Changing a minibinder against a TetR family regulator domain, step by step

The target is the TetR family transcriptional regulator C-terminal domain-containing protein from Enterobacteriaceae.

Target sequence: NPGRFKVLQNILESWQALVAACLSDALSSGEISSNMNNTQLAAIFWSGWEGAVMRSKLYCSTEPVYDFWSYFKTSVRYQSSQEATTDQ
Starting binder sequence: DDDELSEADQQLLESFQEAYKEAKKDPSPKKAFYKLIKSYLKAMKKYGPKSDLSSLFSNEEALDALSKLIDKDL

Backbone model:
Amino acid sequence: NPGRFKVLQNILESWQALVAACLSDALSSGEISSNMNNTQLAAIFWSGWEGAVMRSKLYCSTEPVYDFWSYFKTSVRYQSSQEATTDQ
Amino acid sequence: DDDELSEADQQLLESFQEAYKEAKKDPSPKKAFYKLIKSYLKAMKKYGPKSDLSSLFSNEEALDALSKLIDKDL
């Protein structure tokens, strides 16, 4: 149903926009760092999450979710090593 | 025309919109993002099984796994 695909697309784009808005604030504050902008990061998050869910279904395993989150979290971590140097 | 969201999909969208407003109250934008995703996962767990929109994204084990991972980071 083409009309249903259009509705689904609009909703997914709304979810992505809300995530992008939060990521924009996090990038501006310096709490995360990335070579990508907020829109790219949001698209990567949702595509990665969608892929992880699909693979988890196919392989009956949550390993794809763990791999996705580990990668995404690391990819947006503040790279001035604040987290790497929190060793007191 | 009336290609309106199913009731479950309407609840998902409304829940995420509300979660966004609540998440933005956190003074840490990074934590606000984590809270937004956490709220999304809770809504998907609740409404996803009944939702045509979320059938691609609905897997209870995957939702639980990401929820646990975010809890560790909050």

Every structure and every binding outcome described here is a computer prediction; none has been measured in a laboratory.

1. Problem: Sort D52A + F57L, two changes in the loop between binder helices 2 and 3, into one of three bins: stronger binder, weaker binder, or no change.
Solution: No change, by prediction, so the starting design remains the running best. Binder D52 forms a salt bridge with target R4, and A52 has no steady contact there. Binder F57 rests against target E50, and L57 does the same. The lost salt bridge might have been expected to cost something; perhaps it contributes little, being a single charge pair in a loop.

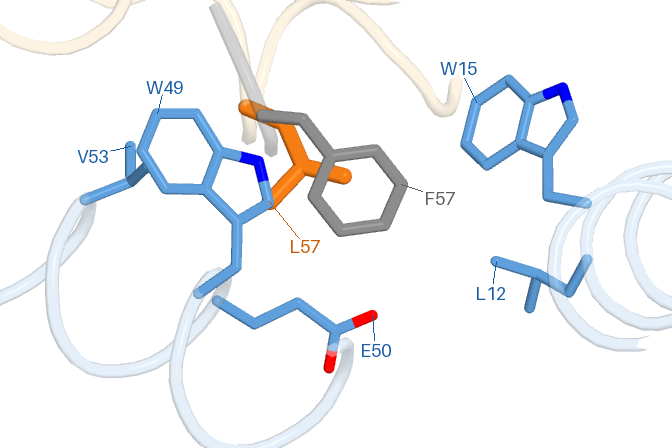
Close-up of F57L near target L12, W15, W49, E50 and V53, with the old side chain in gray, the new one in orange and the target's residues in blue. The close-ups each come from a single predicted structure, whose polar contacts are dashed; the description keeps to bonds found in a majority of the models.

2. Problem: Summarise the binding consequence of the K30L + D52A variant for the target. Position 30 is in binder helix 2, position 52 in the loop after it.
Solution: Enhanced binding is predicted, and both changes are carried into the running best. L30 keeps what K30 had: a hydrogen bond from its backbone to target E31, and contact with target E31 and I32. A52 gives up the salt bridge to target R4 and touches target L8 instead. An oily leucine probably suits I32 better than a charged lysine does, but the two changes came together, so neither can claim the gain.

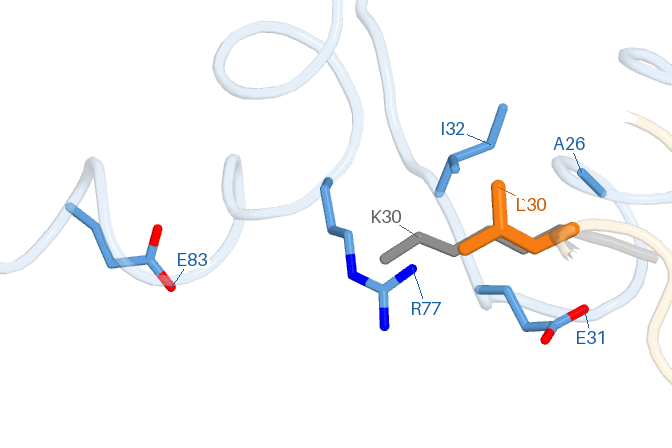
Close-up of K30L, with target A26, E31, I32, R77 and E83 drawn.

3. Problem: Claim: the P29L + L30R + L53K variant and the running best bind the target about equally. True or false? Positions 29 and 30 open binder helix 2, and 53 is in the loop before helix 3.
Solution: False; the variant is predicted to bind much worse, and the running best stands. Before the step, P29 sits against target D25, A26 and S29, L30 against E31 and I32, and L53 against L8, I11, L12 and W15. The model cannot place the variant reliably, so its new contacts are unknown. A likely contributor is the positive charge of K53, set where the target offers mostly oily side chains.

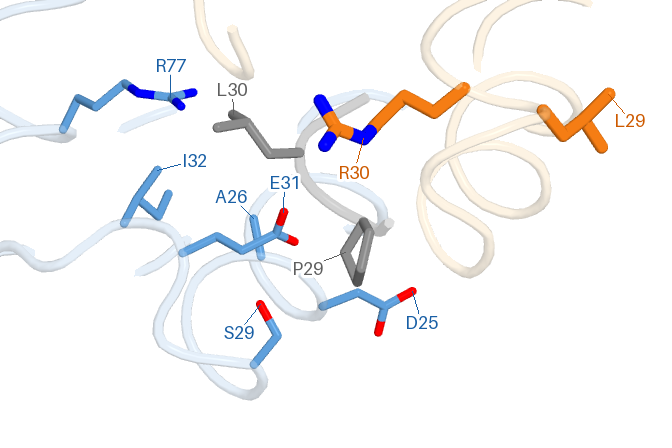
Close-up of P29L and L30R, the variant laid onto the earlier design's pose, with target D25, A26, S29, E31, I32 and R77 drawn.

4. Problem: How would binding to the target shift if the binder took on L41R (helix 2) + L53A (loop) + A62L (helix 3)?
Solution: It would probably not shift, so the running best is unchanged. Binder L41 leans on target W49, while R41 finds no steady partner. A53 keeps only faint contact with target L8, I11 and W15. L62 drops W49 but holds V53 and adds S56 and T62. Elsewhere, binder D9 gains a salt bridge with target R4. The losses and gains may roughly cancel, since the larger L62 offers more oily surface as A53 offers less.

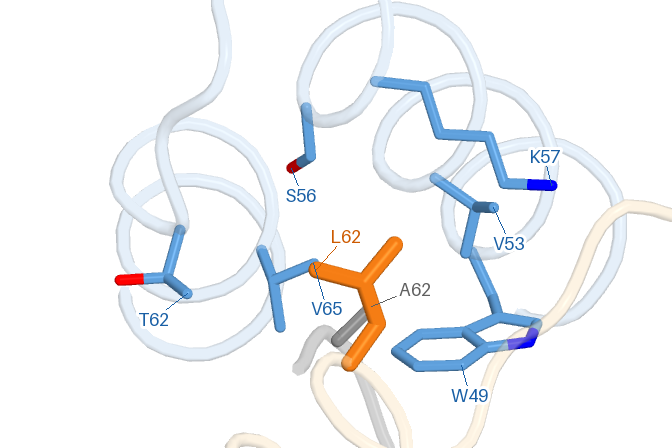
Close-up of A62L, with target W49, V53, S56, K57, T62 and V65 drawn.

5. Problem: Is binding to the target preserved, improved, or reduced following F16H (helix 1) + A52K + L53I (both in the loop before helix 3)?
Solution: Preserved, according to the prediction, and the running best stays. H16 still touches target W15 and L18, as F16 did, and adds S14. K52 loses the contact A52 had with target L8. I53 keeps L8, gains R4 and gives up I11, L12 and W15. Histidine is also a flat aromatic ring, which may be why it can stand in for phenylalanine beside W15.

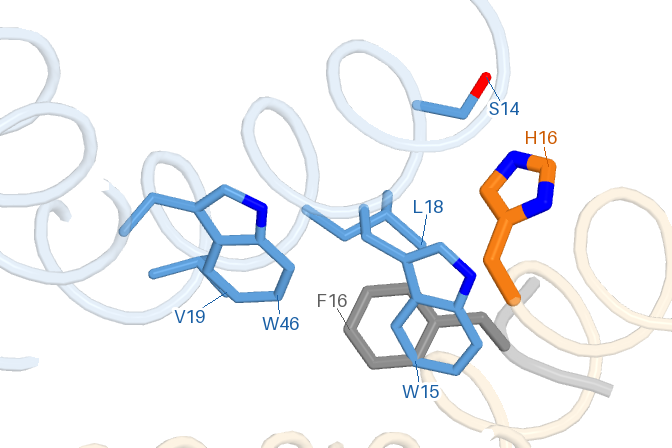
Close-up of F16H, with target S14, W15, L18, V19 and W46 drawn.

6. Problem: Sort P29A (start of helix 2) + L69A (helix 3) into one of three bins: stronger binder, weaker binder, or no change.
Solution: No change is predicted, and the running best is kept. A29 still meets target D25 and A26, loses S29, and gains a backbone hydrogen bond to target E31. A69 still touches target Y66 and W69 but no longer V65. Both new side chains are smaller yet remain nonpolar, which probably lets them keep most of their neighbours.

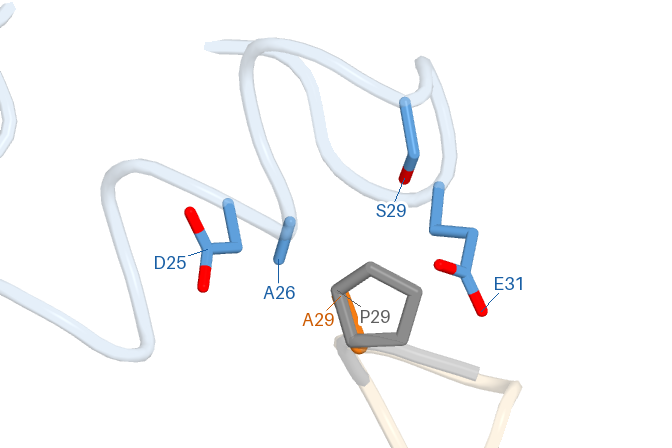
Close-up of P29A, with target D25, A26, S29 and E31 drawn.

7. Problem: Summarise the binding consequence of the L30N (helix 2) + D73Q (end of helix 3) variant for the target.
Solution: Reduced binding is predicted, so neither change is kept. N30 retains the contacts of L30 with target E31 and I32 and adds Y78, so its contacts alone show no loss. At position 73 the loss is visible: binder D73 has a salt bridge with target K73 and a hydrogen bond to W69, while Q73 only grazes both. Glutamine carries no charge to pair with K73, a plausible part of the cost, though the two changes are not separated.

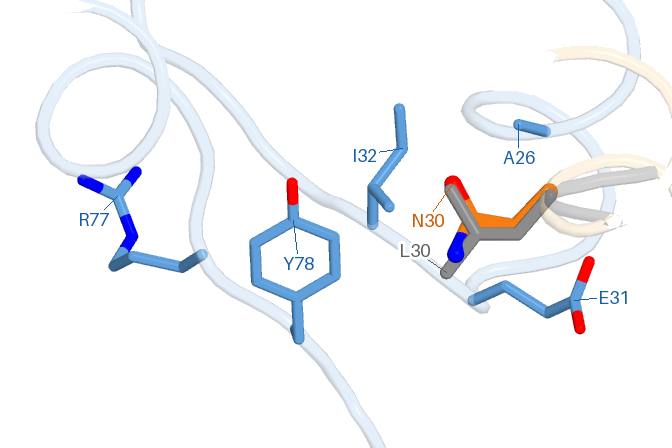
Close-up of L30N, with target A26, E31, I32, R77 and Y78 drawn.

8. Problem: Claim: the D9E + F16V (both helix 1) + L36F (helix 2) variant and the running best bind the target about equally. True or false?
Solution: False; the variant is predicted to bind better, and all three changes join the running best. Binder D9 rests on target I11, whereas E9 forms a salt bridge with target R4. V16 keeps W15 but leaves L18. F36 touches the same target residues as L36 did: L18, V19 and C22. The new pairing of opposite charges at R4 is a reasonable candidate for the gain, but the three changes are untested singly.

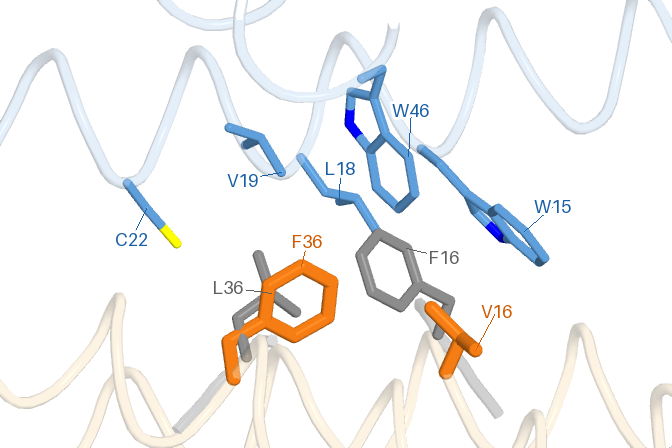
Close-up of L36F and F16V, with target W15, L18, V19, C22 and W46 drawn.

9. Problem: How would binding to the target shift if the binder took on V16F (helix 1) + A52D + N59Y (both in the loop before helix 3)? The first two restore residues of the starting design.
Solution: It would likely weaken, and by a large margin, so the running best holds. F16 still meets target W15. D52 has no steady contact, where A52 touched target L8. Y59 trades target K57 for V53. Elsewhere, binder L12 and L13 both come away from W15. The bulkier ring at 16 may crowd its neighbours there, but the contacts don't show which change does the damage.

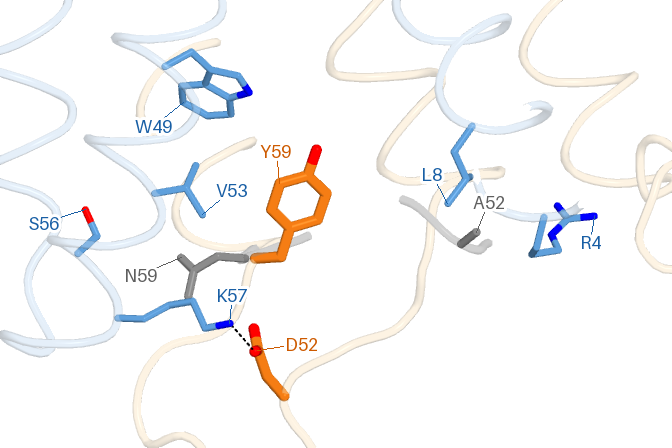
Close-up of N59Y and A52D, with target R4, L8, W49, V53, S56 and K57 drawn.

10. Problem: Is binding to the target preserved, improved, or reduced following L41M (helix 2) + L66F (helix 3)?
Solution: Reduced, by prediction, and the running best is unchanged. M41 rests on target W49 just as L41 does. F66 keeps the W49, V65 and W69 contacts of L66 and adds F45 and F68. Nearby, binder A62 loses target V53 and A65 loses V65. With more contacts gained at 66 than lost around it, the contacts do not really explain the decline.

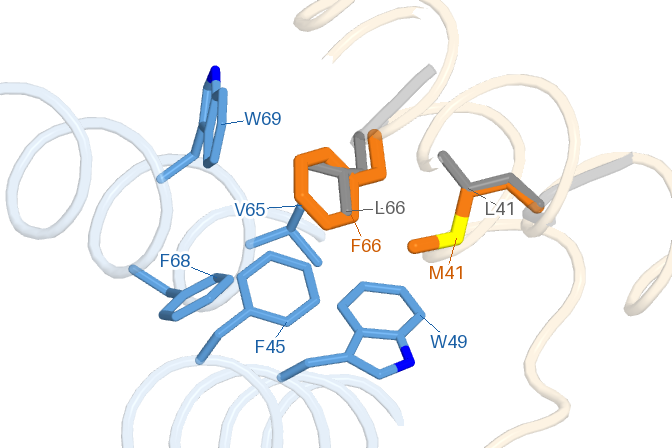
Close-up of L66F and L41M, with target F45, W49, V65, F68 and W69 drawn.

11. Problem: Sort D2T (the leading loop) + L13F (helix 1) + F33I (helix 2) into one of three bins: stronger binder, weaker binder, or no change.
Solution: Weaker binder, by prediction; none of the three is kept. Binder F33 nestles among target V19, C22, L23, F45 and F72, while I33 reaches only C22 and L23. T2 loses the contacts D2 had with target N1 and R4. F13 merely brushes S14, where L13 touched I11 and W15. Isoleucine is smaller than phenylalanine and has no ring, which probably leaves the F33 site underfilled, though all three positions lose contacts.

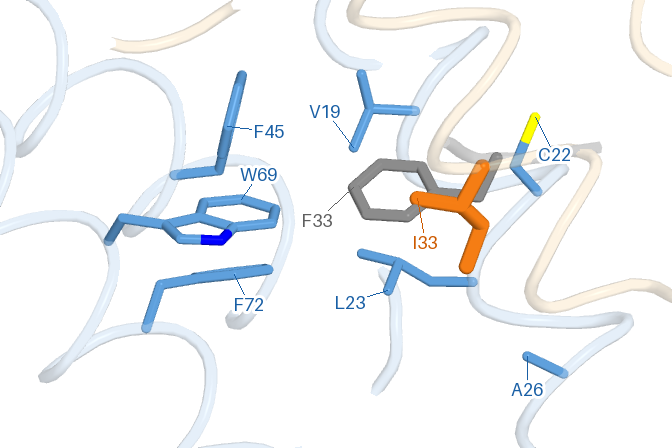
Close-up of F33I, with target V19, C22, L23, A26, F45, W69 and F72 drawn.

12. Problem: Summarise the binding consequence of the E9R + Q17D (both helix 1) + Y34S (helix 2) variant for the target.
Solution: Greatly reduced binding is predicted, and the running best stays. Before the step, binder E9 pairs with target R4, Q17 lightly meets S14 and L18, and Y34 lies against W69. The variant has no dependable modelled position, so what replaces these contacts is unknown. R9 would bring a positive charge towards the positive R4, a likely source of repulsion, but the other two changes may matter as well.

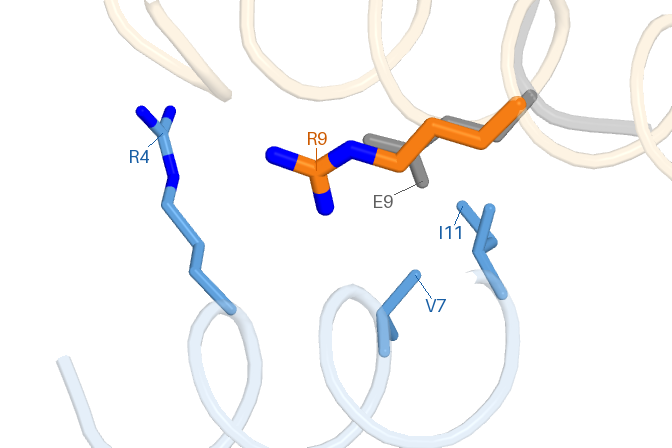
Close-up of E9R, with target R4, V7 and I11 drawn.

13. Problem: Claim: the F33L (helix 2) + F57E (loop) + L69F (helix 3) variant and the running best bind the target about equally. True or false?
Solution: False; the variant is predicted to bind far worse, and the running best is retained. In that design, binder F33 fills the site formed by target V19, C22, L23, F45 and F72, F57 touches L12, W15, W46, W49 and E50, and L69 touches V65, Y66 and W69. Again the variant's placement is too uncertain to read. E57 would put a negative charge among oily side chains and near the negative E50, which probably hurts, but the step doesn't isolate it.

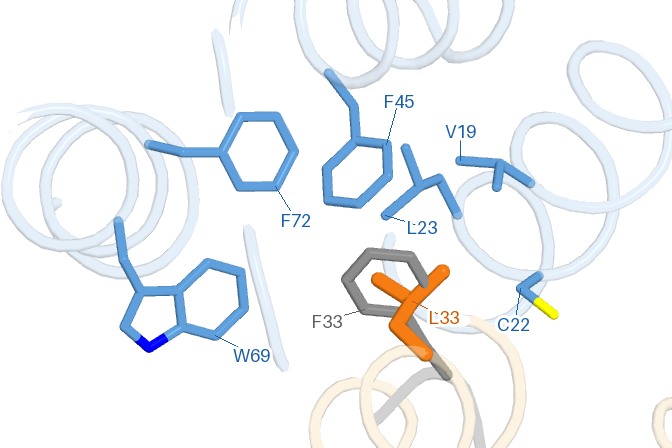
Close-up of F33L, the variant laid onto the earlier design's pose, with target V19, C22, L23, F45, W69 and F72 drawn.

14. Problem: How would binding to the target shift if the binder took on E9K (helix 1) + L53A + L56V (both in the loop before helix 3)?
Solution: It would likely weaken, so the running best carries on. K9 touches target I11 and no longer has the salt bridge E9 made with R4. A53 loses L53's contacts with target L8, I11 and W15. V56 moves to target C60. The backbone hydrogen bonds from binder D2 and E4 to R4 vanish too. Lysine and R4 are both positive, so a lost attraction there is a probable factor, alongside the shortened side chain at 53.

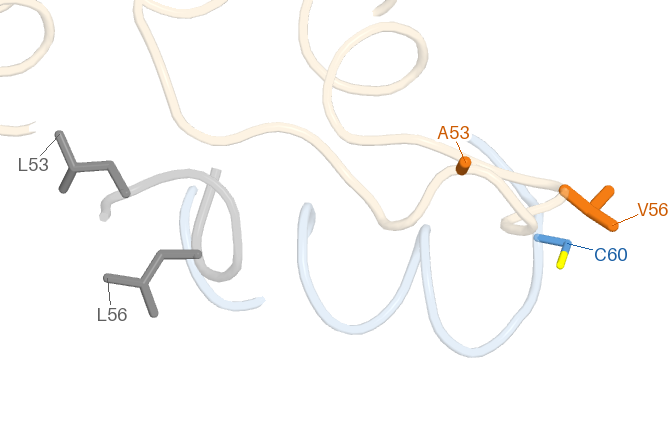
Close-up of L53A and L56V, the old binder laid onto the new pose, with target C60 drawn.

15. Problem: Is binding to the target preserved, improved, or reduced following E9A (helix 1) + L53E (the loop before helix 3)?
Solution: Reduced, and by a large amount, in the prediction; the running best remains. A9 rests on target I11 but cannot form the salt bridge that E9 has with R4. E53 has no steady contact, where L53 met target L8, I11 and W15. A charged side chain is a poor match for that oily patch, so both changes plausibly contribute, in shares this step cannot settle.

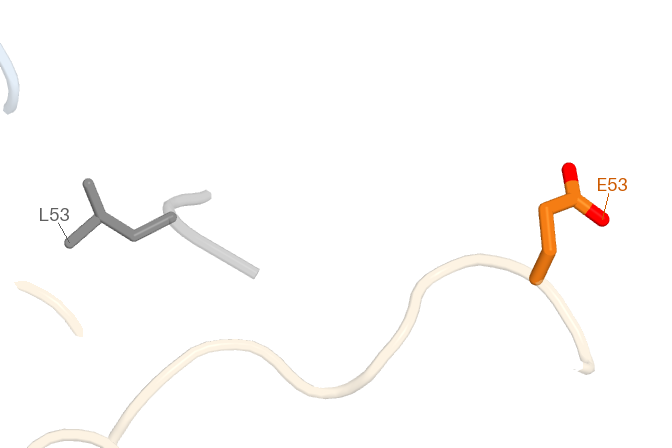
Close-up of L53E, the old binder laid onto the new pose, with no target residue close enough to be drawn.

16. Problem: Sort S6T (the leading loop) + S58V (the loop before helix 3) + L66F (helix 3) into one of three bins: stronger binder, weaker binder, or no change.
Solution: Stronger binder, by prediction, and all three changes enter the running best. T6 comes only lightly near target R4, where S6 had no steady contact. V58 gains a backbone hydrogen bond to target K57. F66 holds W49, V65 and W69 and adds F45 and F68. An aromatic ring suits this largely aromatic surface, a likely help. Yet L66F made the same contacts in step 10, where the outcome was weaker, so its value may depend on its companions.

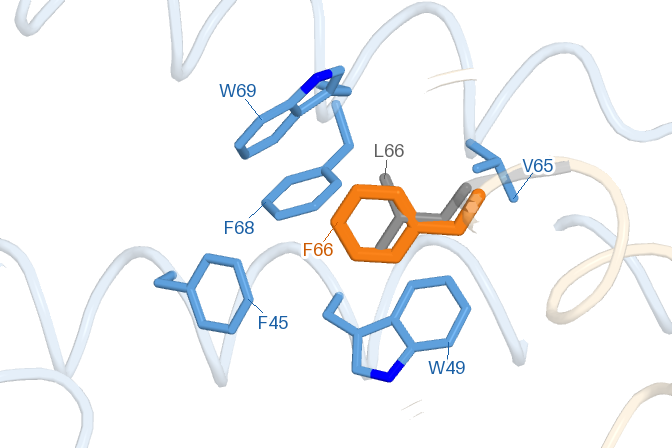
Close-up of L66F, with target F45, W49, V65, F68 and W69 drawn.

17. Problem: Summarise the binding consequence of the L13Q + Y20F (both helix 1) + F57L (loop) variant for the target.
Solution: Unaltered binding is predicted, so the running best is not replaced. Q13 keeps target I11 and W15 and adds a hydrogen bond to W15. F20 touches the same L18, A21 and C22 as Y20, which suggests the tyrosine's hydroxyl matters little here. L57 keeps W15 and E50 but loses L12, W46 and W49. Leucine is still oily, which may soften that loss.

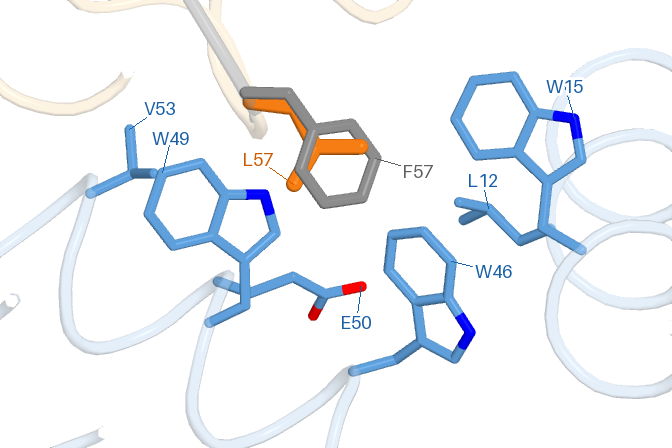
Close-up of F57L, with target L12, W15, W46, W49, E50 and V53 drawn.

The overall best is the design from step 16, predicted to bind far better than the start. It carries S6T, D9E, F16V, K30L, L36F, D52A, S58V and L66F.

Final binder sequence: DDDELTEAEQQLLESVQEAYKEAKKDPSPLKAFYKFIKSYLKAMKKYGPKSALSSLFVNEEALDAFSKLIDKDL

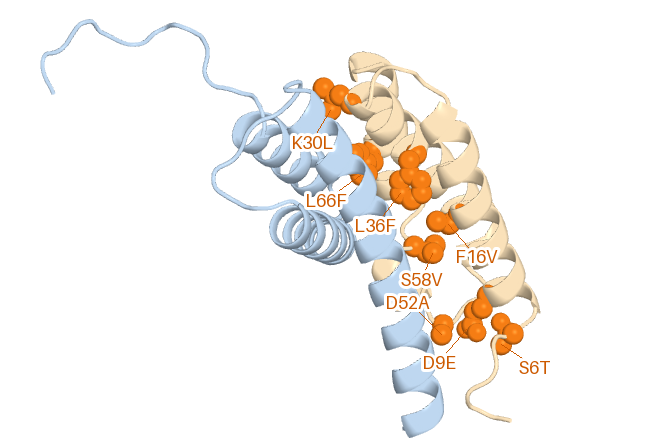
The whole final complex, with the target in pale blue, the binder in pale orange, and the side chains that differ from the start shown as orange spheres.

What this target wants from a binder

The predictions favor a binder that covers an oily, tryptophan-rich surface and places a few charges exactly opposite their partners. At the centre, binder position 33 wants phenylalanine, set among target V19, C22, L23, F45 and F72; isoleucine and leucine appear only in weaker variants, though always with other changes. Position 53 wants an oily side chain against target L8, I11 and W15. Isoleucine is tolerated and alanine gives mixed results, while lysine and glutamate occur only in much weaker variants. Position 57 accepts phenylalanine or leucine, and glutamate looks risky.

Around target W69, the best design uses Y34, F66 and L69. Phenylalanine at 66 has one good and one poor showing, so it is promising rather than settled, and alanine at 69 is tolerated.

For charge, position 9 favors an acid, with glutamate pairing with target R4; lysine, arginine and alanine there all fall in weaker variants. D73, opposite target K73, also seems worth keeping. Binder K24 pairs with target D25 throughout, but was never varied.

At position 30, leucine beside target I32 is the favored choice, as asparagine and arginine appear only in weaker sets. Position 52 is forgiving: alanine is in the best design, and lysine does no visible harm.

What to avoid is a charge facing the oily patch, a positive charge facing R4, or a small or polar side chain where a large oily one fills space. Most changes were made in groups, so these remain leanings to test one at a time.